A nanobody against YffB

The surface this nanobody covers on YffB, a protein from Burkholderiales, is mostly helical, with exposed hydrophobic side chains among polar ones and a strand to one side. All structures and outcomes here are predictions from a structural model, plausible but untested.

Target: MDEWQNRDMITLYGIPNCDTVKKARAWLDSQGLAYTFHNFKRQGVPLDRIPVWSQALGWERLINRQGMTWQKLTDKQKADAGKLAGAMALMQAESSVIKRPIVEWQDPITTTITLGFDTQTWSMQADELKDNERRASLAKAAG

Starting binder: QVQLQESGGGLVQAGGSLRLSCAASGNISSNIFMGWYRQAPGKEREFVAAIYGEEYTIYADSVKGRFTISRDNAKNTVYLQMNSLKPEDTAVYYCASYLLRYWGQGTQVTVSS

Predicted structure:
Amino acid sequence: MDEWQNRDMITLYGIPNCDTVKKARAWLDSQGLAYTFHNFKRQGVPLDRIPVWSQALGWERLINRQGMTWQKLTDKQKADAGKLAGAMALMQAESSVIKRPIVEWQDPITTTITLGFDTQTWSMQADELKDNERRASLAKAAG
Amino acid sequence: QVQLQESGGGLVQAGGSLRLSCAASGNISSNIFMGWYRQAPGKEREFVAAIYGEEYTIYADSVKGRFTISRDNAKNTVYLQMNSLKPEDTAVYYCASYLLRYWGQGTQVTVSS
Repeated sequence: MDEWQNRDMITLYGIPNCDTVKKARAWLDSQGLAYTFHNFKRQGVPLDRIPVWSQALGWERLINRQGMTWQKLTDKQKADAGKLAGAMALMQAESSVIKRPIVEWQDPITTTITLGFDTQTWSMQADELKDNERRASLAKAAG
Repeated sequence: QVQLQESGGGLVQAGGSLRLSCAASGNISSNIFMGWYRQAPGKEREFVAAIYGEEYTIYADSVKGRFTISRDNAKNTVYLQMNSLKPEDTAVYYCASYLLRYWGQGTQVTVSS
């Protein structure tokens, strides 16, 4: 069985005009960390990733119920989003409702999913990623 | 430690049907996402379908209306019923557990015109 391995160690999902996403991308740049950015508006909401995020974070946490996009929904749309099926449909139809950024921290051993931007938590994640890369490189050279 | 084993692949003529099975060797809660992906030669692996519990399903646009994902919790098995098959559906099909983030070994589906 293969692990869920991707090309980049860090994949950041969001909308480029979002202040939090801009800050997150600037922080990664300042740390010299390579990442892939997935733009919901240009590339769509990735159907294959929503189950991953939902399983890791809880699907209810993915939706921002405090923003303008949510406020403009009909009462039926809001009620439907109280169930998994409606929430999934809403996220695909209205990507602006998705909390952002969603970040996949992939390393040779584990993958961690985070939501939002927090420098303290992200510093710990980045350090762990770099340490795991060092250990993996040393193990490969020794073997 | 859960292992996923796909079966049910084979050669079928266009317009035909196949049913894939994914048996899990361990306790898989019905409250997790399970899914199917496929990979054609020279192409990236792509999403086909996912199921949460017994009732919530997600399908790629290319298979919607033709494929049905389901699960039998008593048998710890996920199924993919593939109807109205097209040559474009030719690929190795992989079962996935989103909780465990593992792929199965894959089962070959070949659709001839």

Numbering is sequential along each chain, not by an antibody scheme. At the start, binder I32 and F33 in CDR1 meet target Q55 and P51, respectively. In CDR2, Y52 and Y56 cover target L84, and I58 rests on P51. In CDR3, Y98 touches target V52 and R101 reaches T111. Each trial mutates the binder and is compared with the incumbent, the best design so far.

In trial 1, with I58->V and Y98->R, predicted binding appears diminished. The variant has no reliable pose. Valine shortens the side chain on target P51, and arginine puts a charge where a ring covered V52. Either could weaken hydrophobic packing.

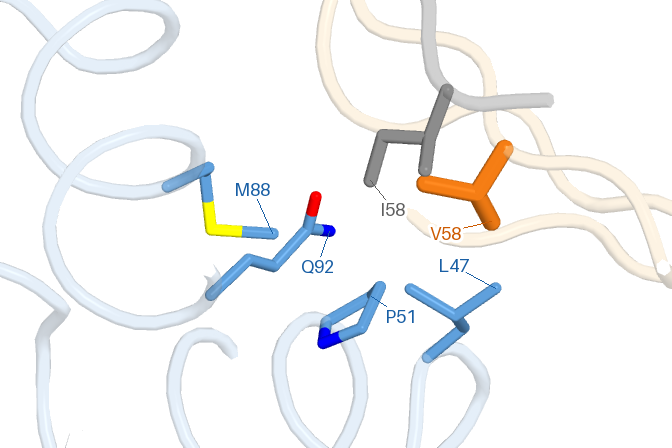
I58->V near target L47, P51 and M88, with the old side chain gray, the new one orange and target residues blue. The close-ups each come from a single predicted structure, whose polar contacts are dashed; the text goes by what most predictions agree on, which may be fewer bonds.

In trial 2, A96->S in CDR3 is predicted to make the binder more potent, and it is kept. Alanine has no steady contact, and serine only grazes target W4. Elsewhere, binder F33 gains target S54, I58 gains L47 and Y98 gains Q55, so the benefit is probably indirect.

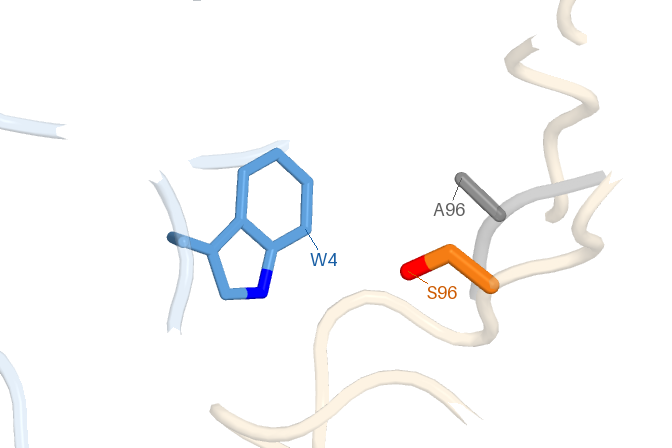
A96->S beside target W4.

Trial 3 combines Y52->K, S96->T and R101->F, and predicted binding is sharply reduced. No dependable pose emerges. In the incumbent, Y52 hydrogen-bonds to target W59 and lies against it and L84, an aromatic fit that lysine would struggle to copy. The changes at 96 and 101, both near target W4, may also contribute.

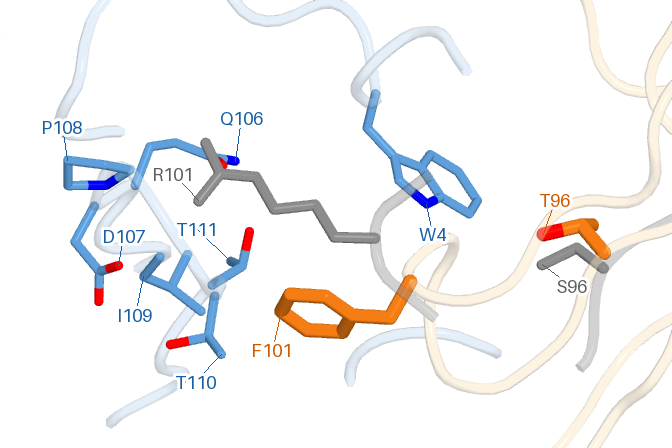
R101->F and S96->T, laid onto the incumbent's pose, near target W4, T110 and T111.

In trial 4, S97->D is expected to cut affinity severely. The model cannot settle on a pose. This CDR3 serine only brushes target Q55, so contacts explain little; a charge here may disturb the loop.

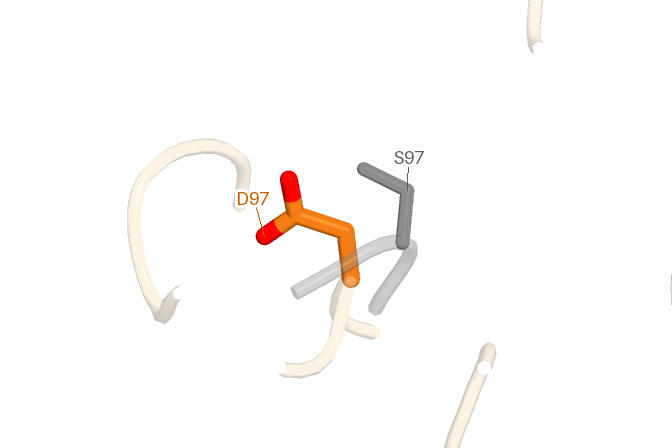
S97->D, with no target residue close enough to be drawn.

The trial 5 variant, with Y98->E, L100->R and Y102->H, falls far below the incumbent in predicted binding. Its placement is uncertain. Y98 now spans target W4, P51, V52 and Q55, a largely nonpolar surface that glutamate probably suits poorly. But Y102 also contacts target M1 and E3, and L100 could matter despite having no steady partner.

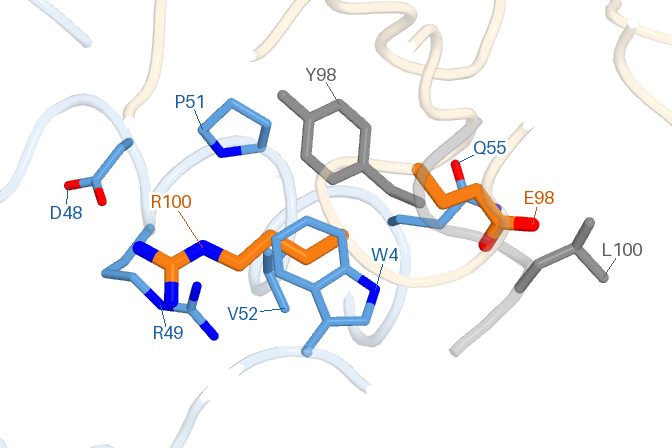
L100->R and Y98->E, laid onto the incumbent's pose, near target W4, P51, V52 and Q55.

In trial 6, with S96->L, L99->D and Y102->G, modelled binding appears greatly diminished. Again there is no trustworthy pose. Leucine adds bulk near target W4, aspartate replaces the leucine against Q55, and glycine removes the ring beside M1 and E3. Their effects cannot be separated.

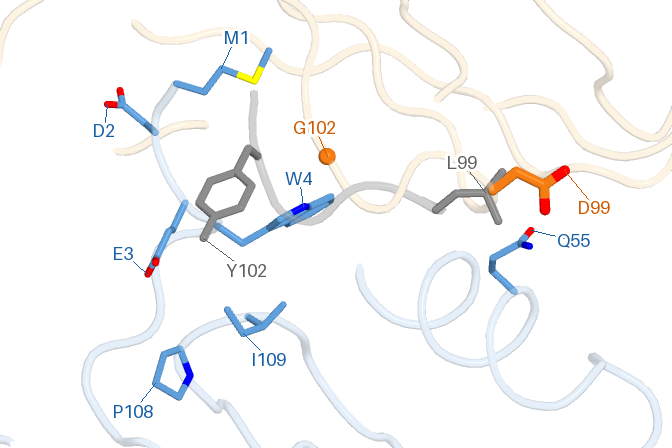
Y102->G and L99->D, laid onto the incumbent's pose, near target M1, E3 and Q55.

In trial 7, R101->L is predicted to leave the binder far less potent. The complex becomes poorly defined. R101 lies against target T110 and makes a backbone-to-backbone hydrogen bond with W4. Leucine could make that bond too, so I suspect its greasy side chain fits this rather polar neighborhood badly.

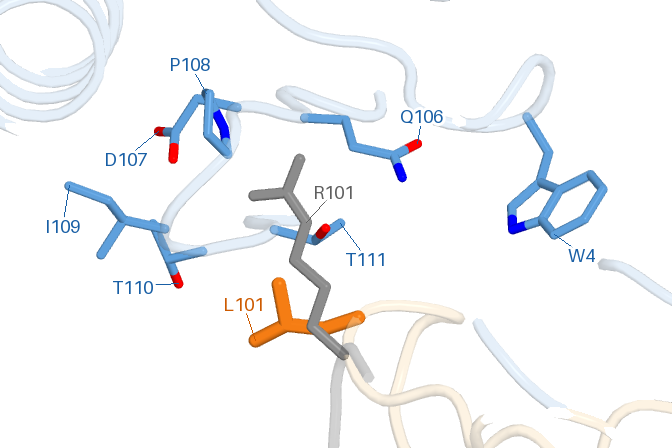
R101->L near target W4, T110 and T111.

Trial 8 brings I32->K, Y59->V and R101->N, and predicted binding improves, so all three are carried forward. The pose shifts. N101 hydrogen-bonds to target T111 in place of arginine's contacts with W4 and T110. K32 meets target Q55 more lightly than isoleucine does, and position 59 in CDR2 has no steady contact either way. The new bond is an appealing explanation, but this trial cannot assign credit.

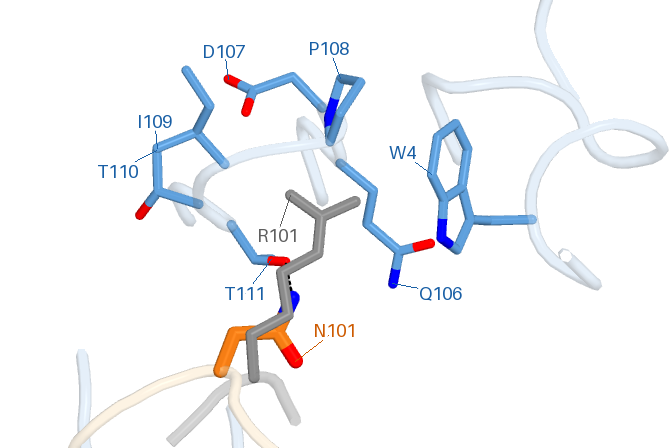
R101->N near target W4, T110 and T111.

In trial 9, Y56->F is expected to reduce affinity. Both rings lie against target L84, A85 and M88. The hydroxyl seems to be worth something, though the contacts do not show why.

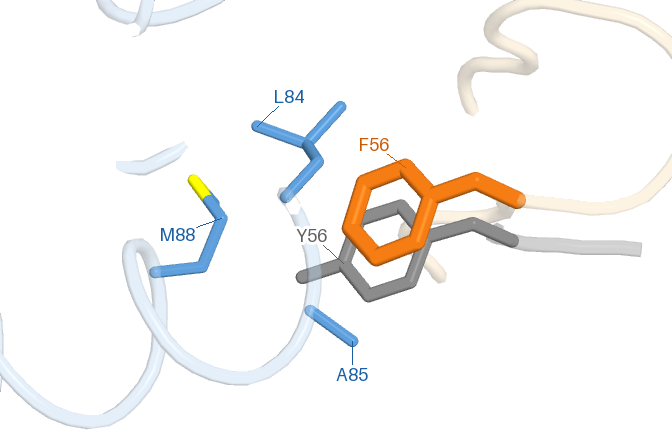
Y56->F against target L84, A85 and M88.

The trial 10 variant, with K32->D, F33->W and I58->A, badly underperforms the incumbent in predicted binding. It adopts a different pose. D32 and the backbone of W33 hydrogen-bond to target Q55, but the larger ring trades S54 and L84 for V52 while keeping P51. A58 loses isoleucine's hold on target P51 and M88. The new bonds apparently cannot make up for lost packing.

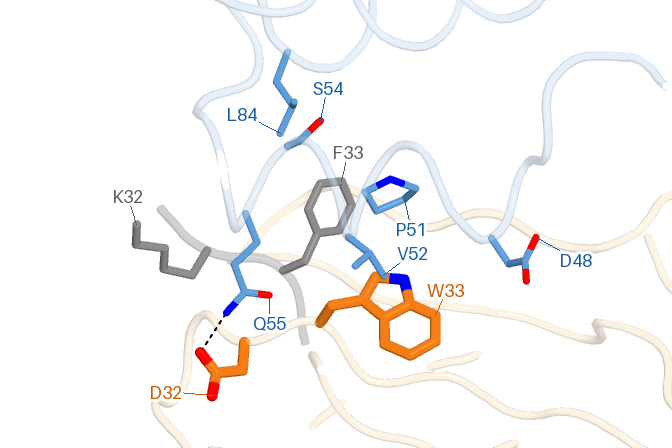
F33->W and K32->D near target P51, V52, S54, Q55 and L84.

In trial 11, with N101->F, predicted binding appears diminished. The ring leans on target T110, and the hydrogen bond to T111 is gone. Together with the leucine result, this suggests that position 101 prefers a polar side chain.

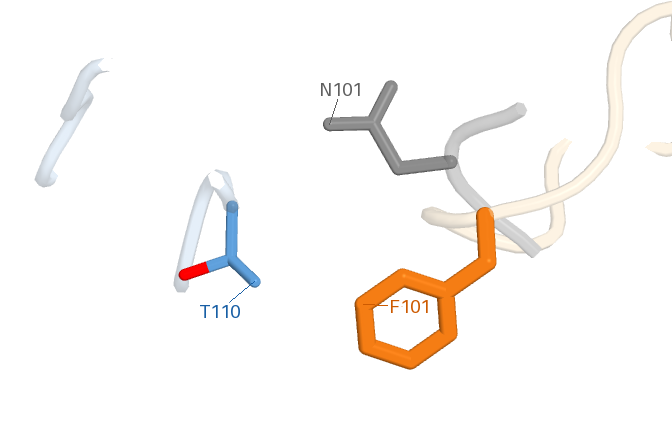
N101->F beside target T110, with the old binder laid onto the new pose.

In trial 12, Y52->F and L99->E are predicted to make the binder more potent, and both are kept. F52 retains the tyrosine's packing against target W59 and L84, while E99 makes lighter contact with Q55 than leucine does. No new contact at either position explains the gain.

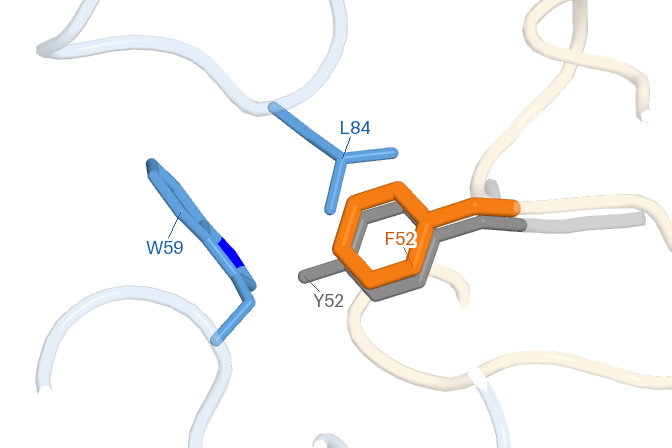
Y52->F against target W59 and L84.

Trial 13 pairs N31->L with F52->Y, and predicted binding is sharply reduced. The model finds no convincing pose. N31 has no steady target contact, but leucine could unsettle CDR1. Tyrosine at 52 fits against target W59 and L84 in earlier designs, so I would not blame its hydroxyl alone.

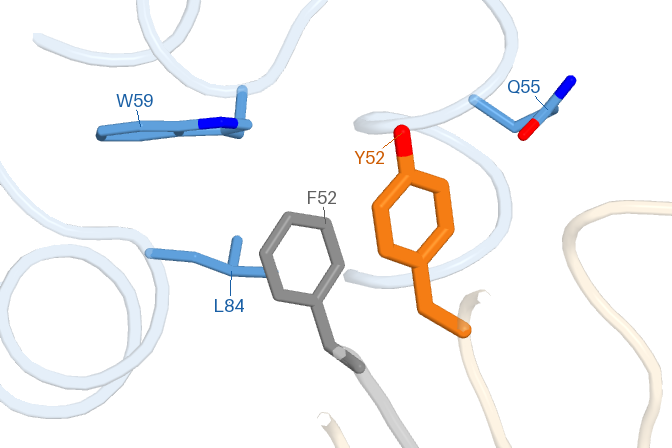
F52->Y near target Q55, W59 and L84.

In trial 14, F52->M with Y56->F is expected to lower affinity greatly. The binder has no well-defined position. Y56->F is already unfavorable alone, and flexible methionine probably adds to the loss by replacing the flat ring against target W59 and L84.

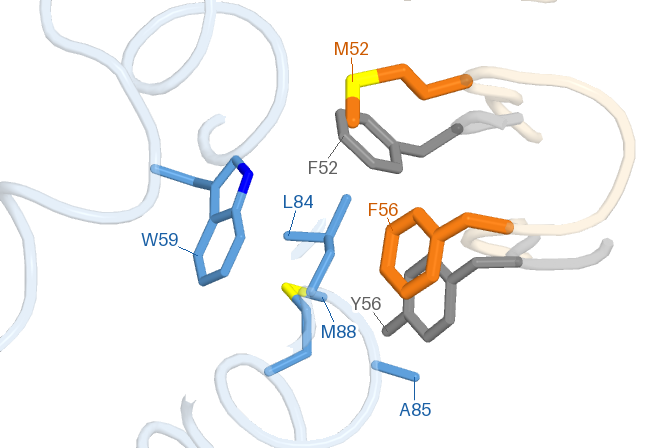
Y56->F and F52->M near target W59, L84, A85 and M88.

The trial 15 variant, E99->L, falls far short of the incumbent in predicted binding. Leucine sits more firmly against target Q55, but the pose shifts: binder N101 picks up target I109 while I58 loses M88. This isolated reversal shows that E99 matters alongside F52, perhaps by favoring a pose that keeps CDR2 seated.

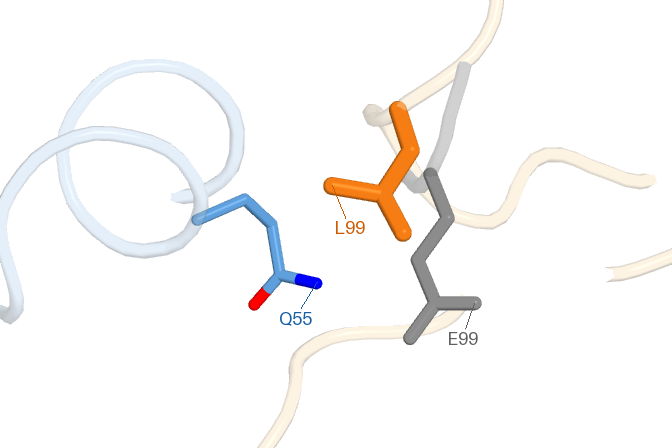
E99->L beside target Q55.

In trial 16, with K32->R, I58->A and N101->R, modelled binding appears much diminished. The pose moves, and R32, like lysine, only skims target Q55. R101 exchanges the T111 hydrogen bond for one to the backbone of target D107 and lies along I109 and T110. A58 gives up target L47, P51 and M88, a likely cost, though not an isolated one.

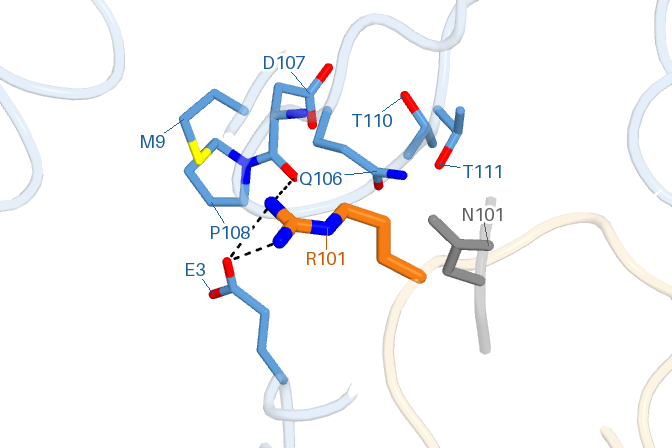
N101->R near target D107, T110 and T111, with the old binder laid onto the new pose.

The best design overall comes from trial 12 and carries I32->K, Y52->F, Y59->V, A96->S, L99->E and R101->N. Its interface is confidently modelled, and its predicted binding is far better than that of the starting design.

Final binder: QVQLQESGGGLVQAGGSLRLSCAASGNISSNKFMGWYRQAPGKEREFVAAIFGEEYTIVADSVKGRFTISRDNAKNTVYLQMNSLKPEDTAVYYCSSYELNYWGQGTQVTVSS

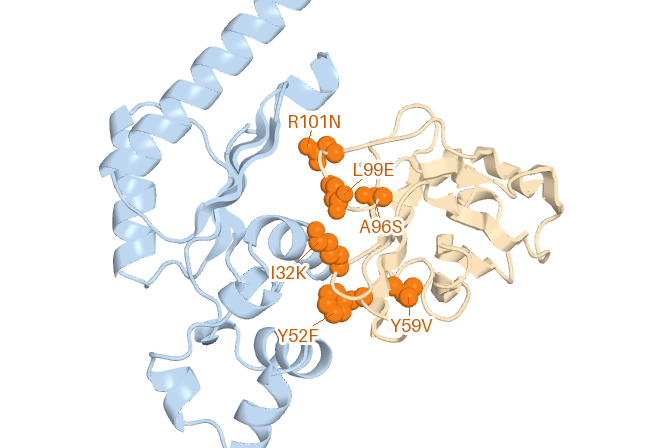
The final complex, with the target pale blue, the binder pale orange and the side chains that differ from the start as orange spheres.

For this target, the predictions favor broad hydrophobic cover of the helices. That means binder F33 over target P51, S54 and L84, an aromatic ring at 52 against W59 and L84, and Y56, hydroxyl included, over L84, A85 and M88. I58 covers target L47, P51 and M88, and Y98 covers P51, V52 and Q55. Around this core, binder N101 hydrogen-bonds to target T111, while in the framework F47 rests against target D48 and E44 forms a salt bridge with R7. Serine at 96 and glutamate at 99 are favored despite little direct contact.

The predictions argue against aspartate at 97, a return to leucine at 99, and leucine or phenylalanine at 101. Shrinking I58 or putting a charge at 52 or 98 also looks unwise, although those mutations are only tested in combination.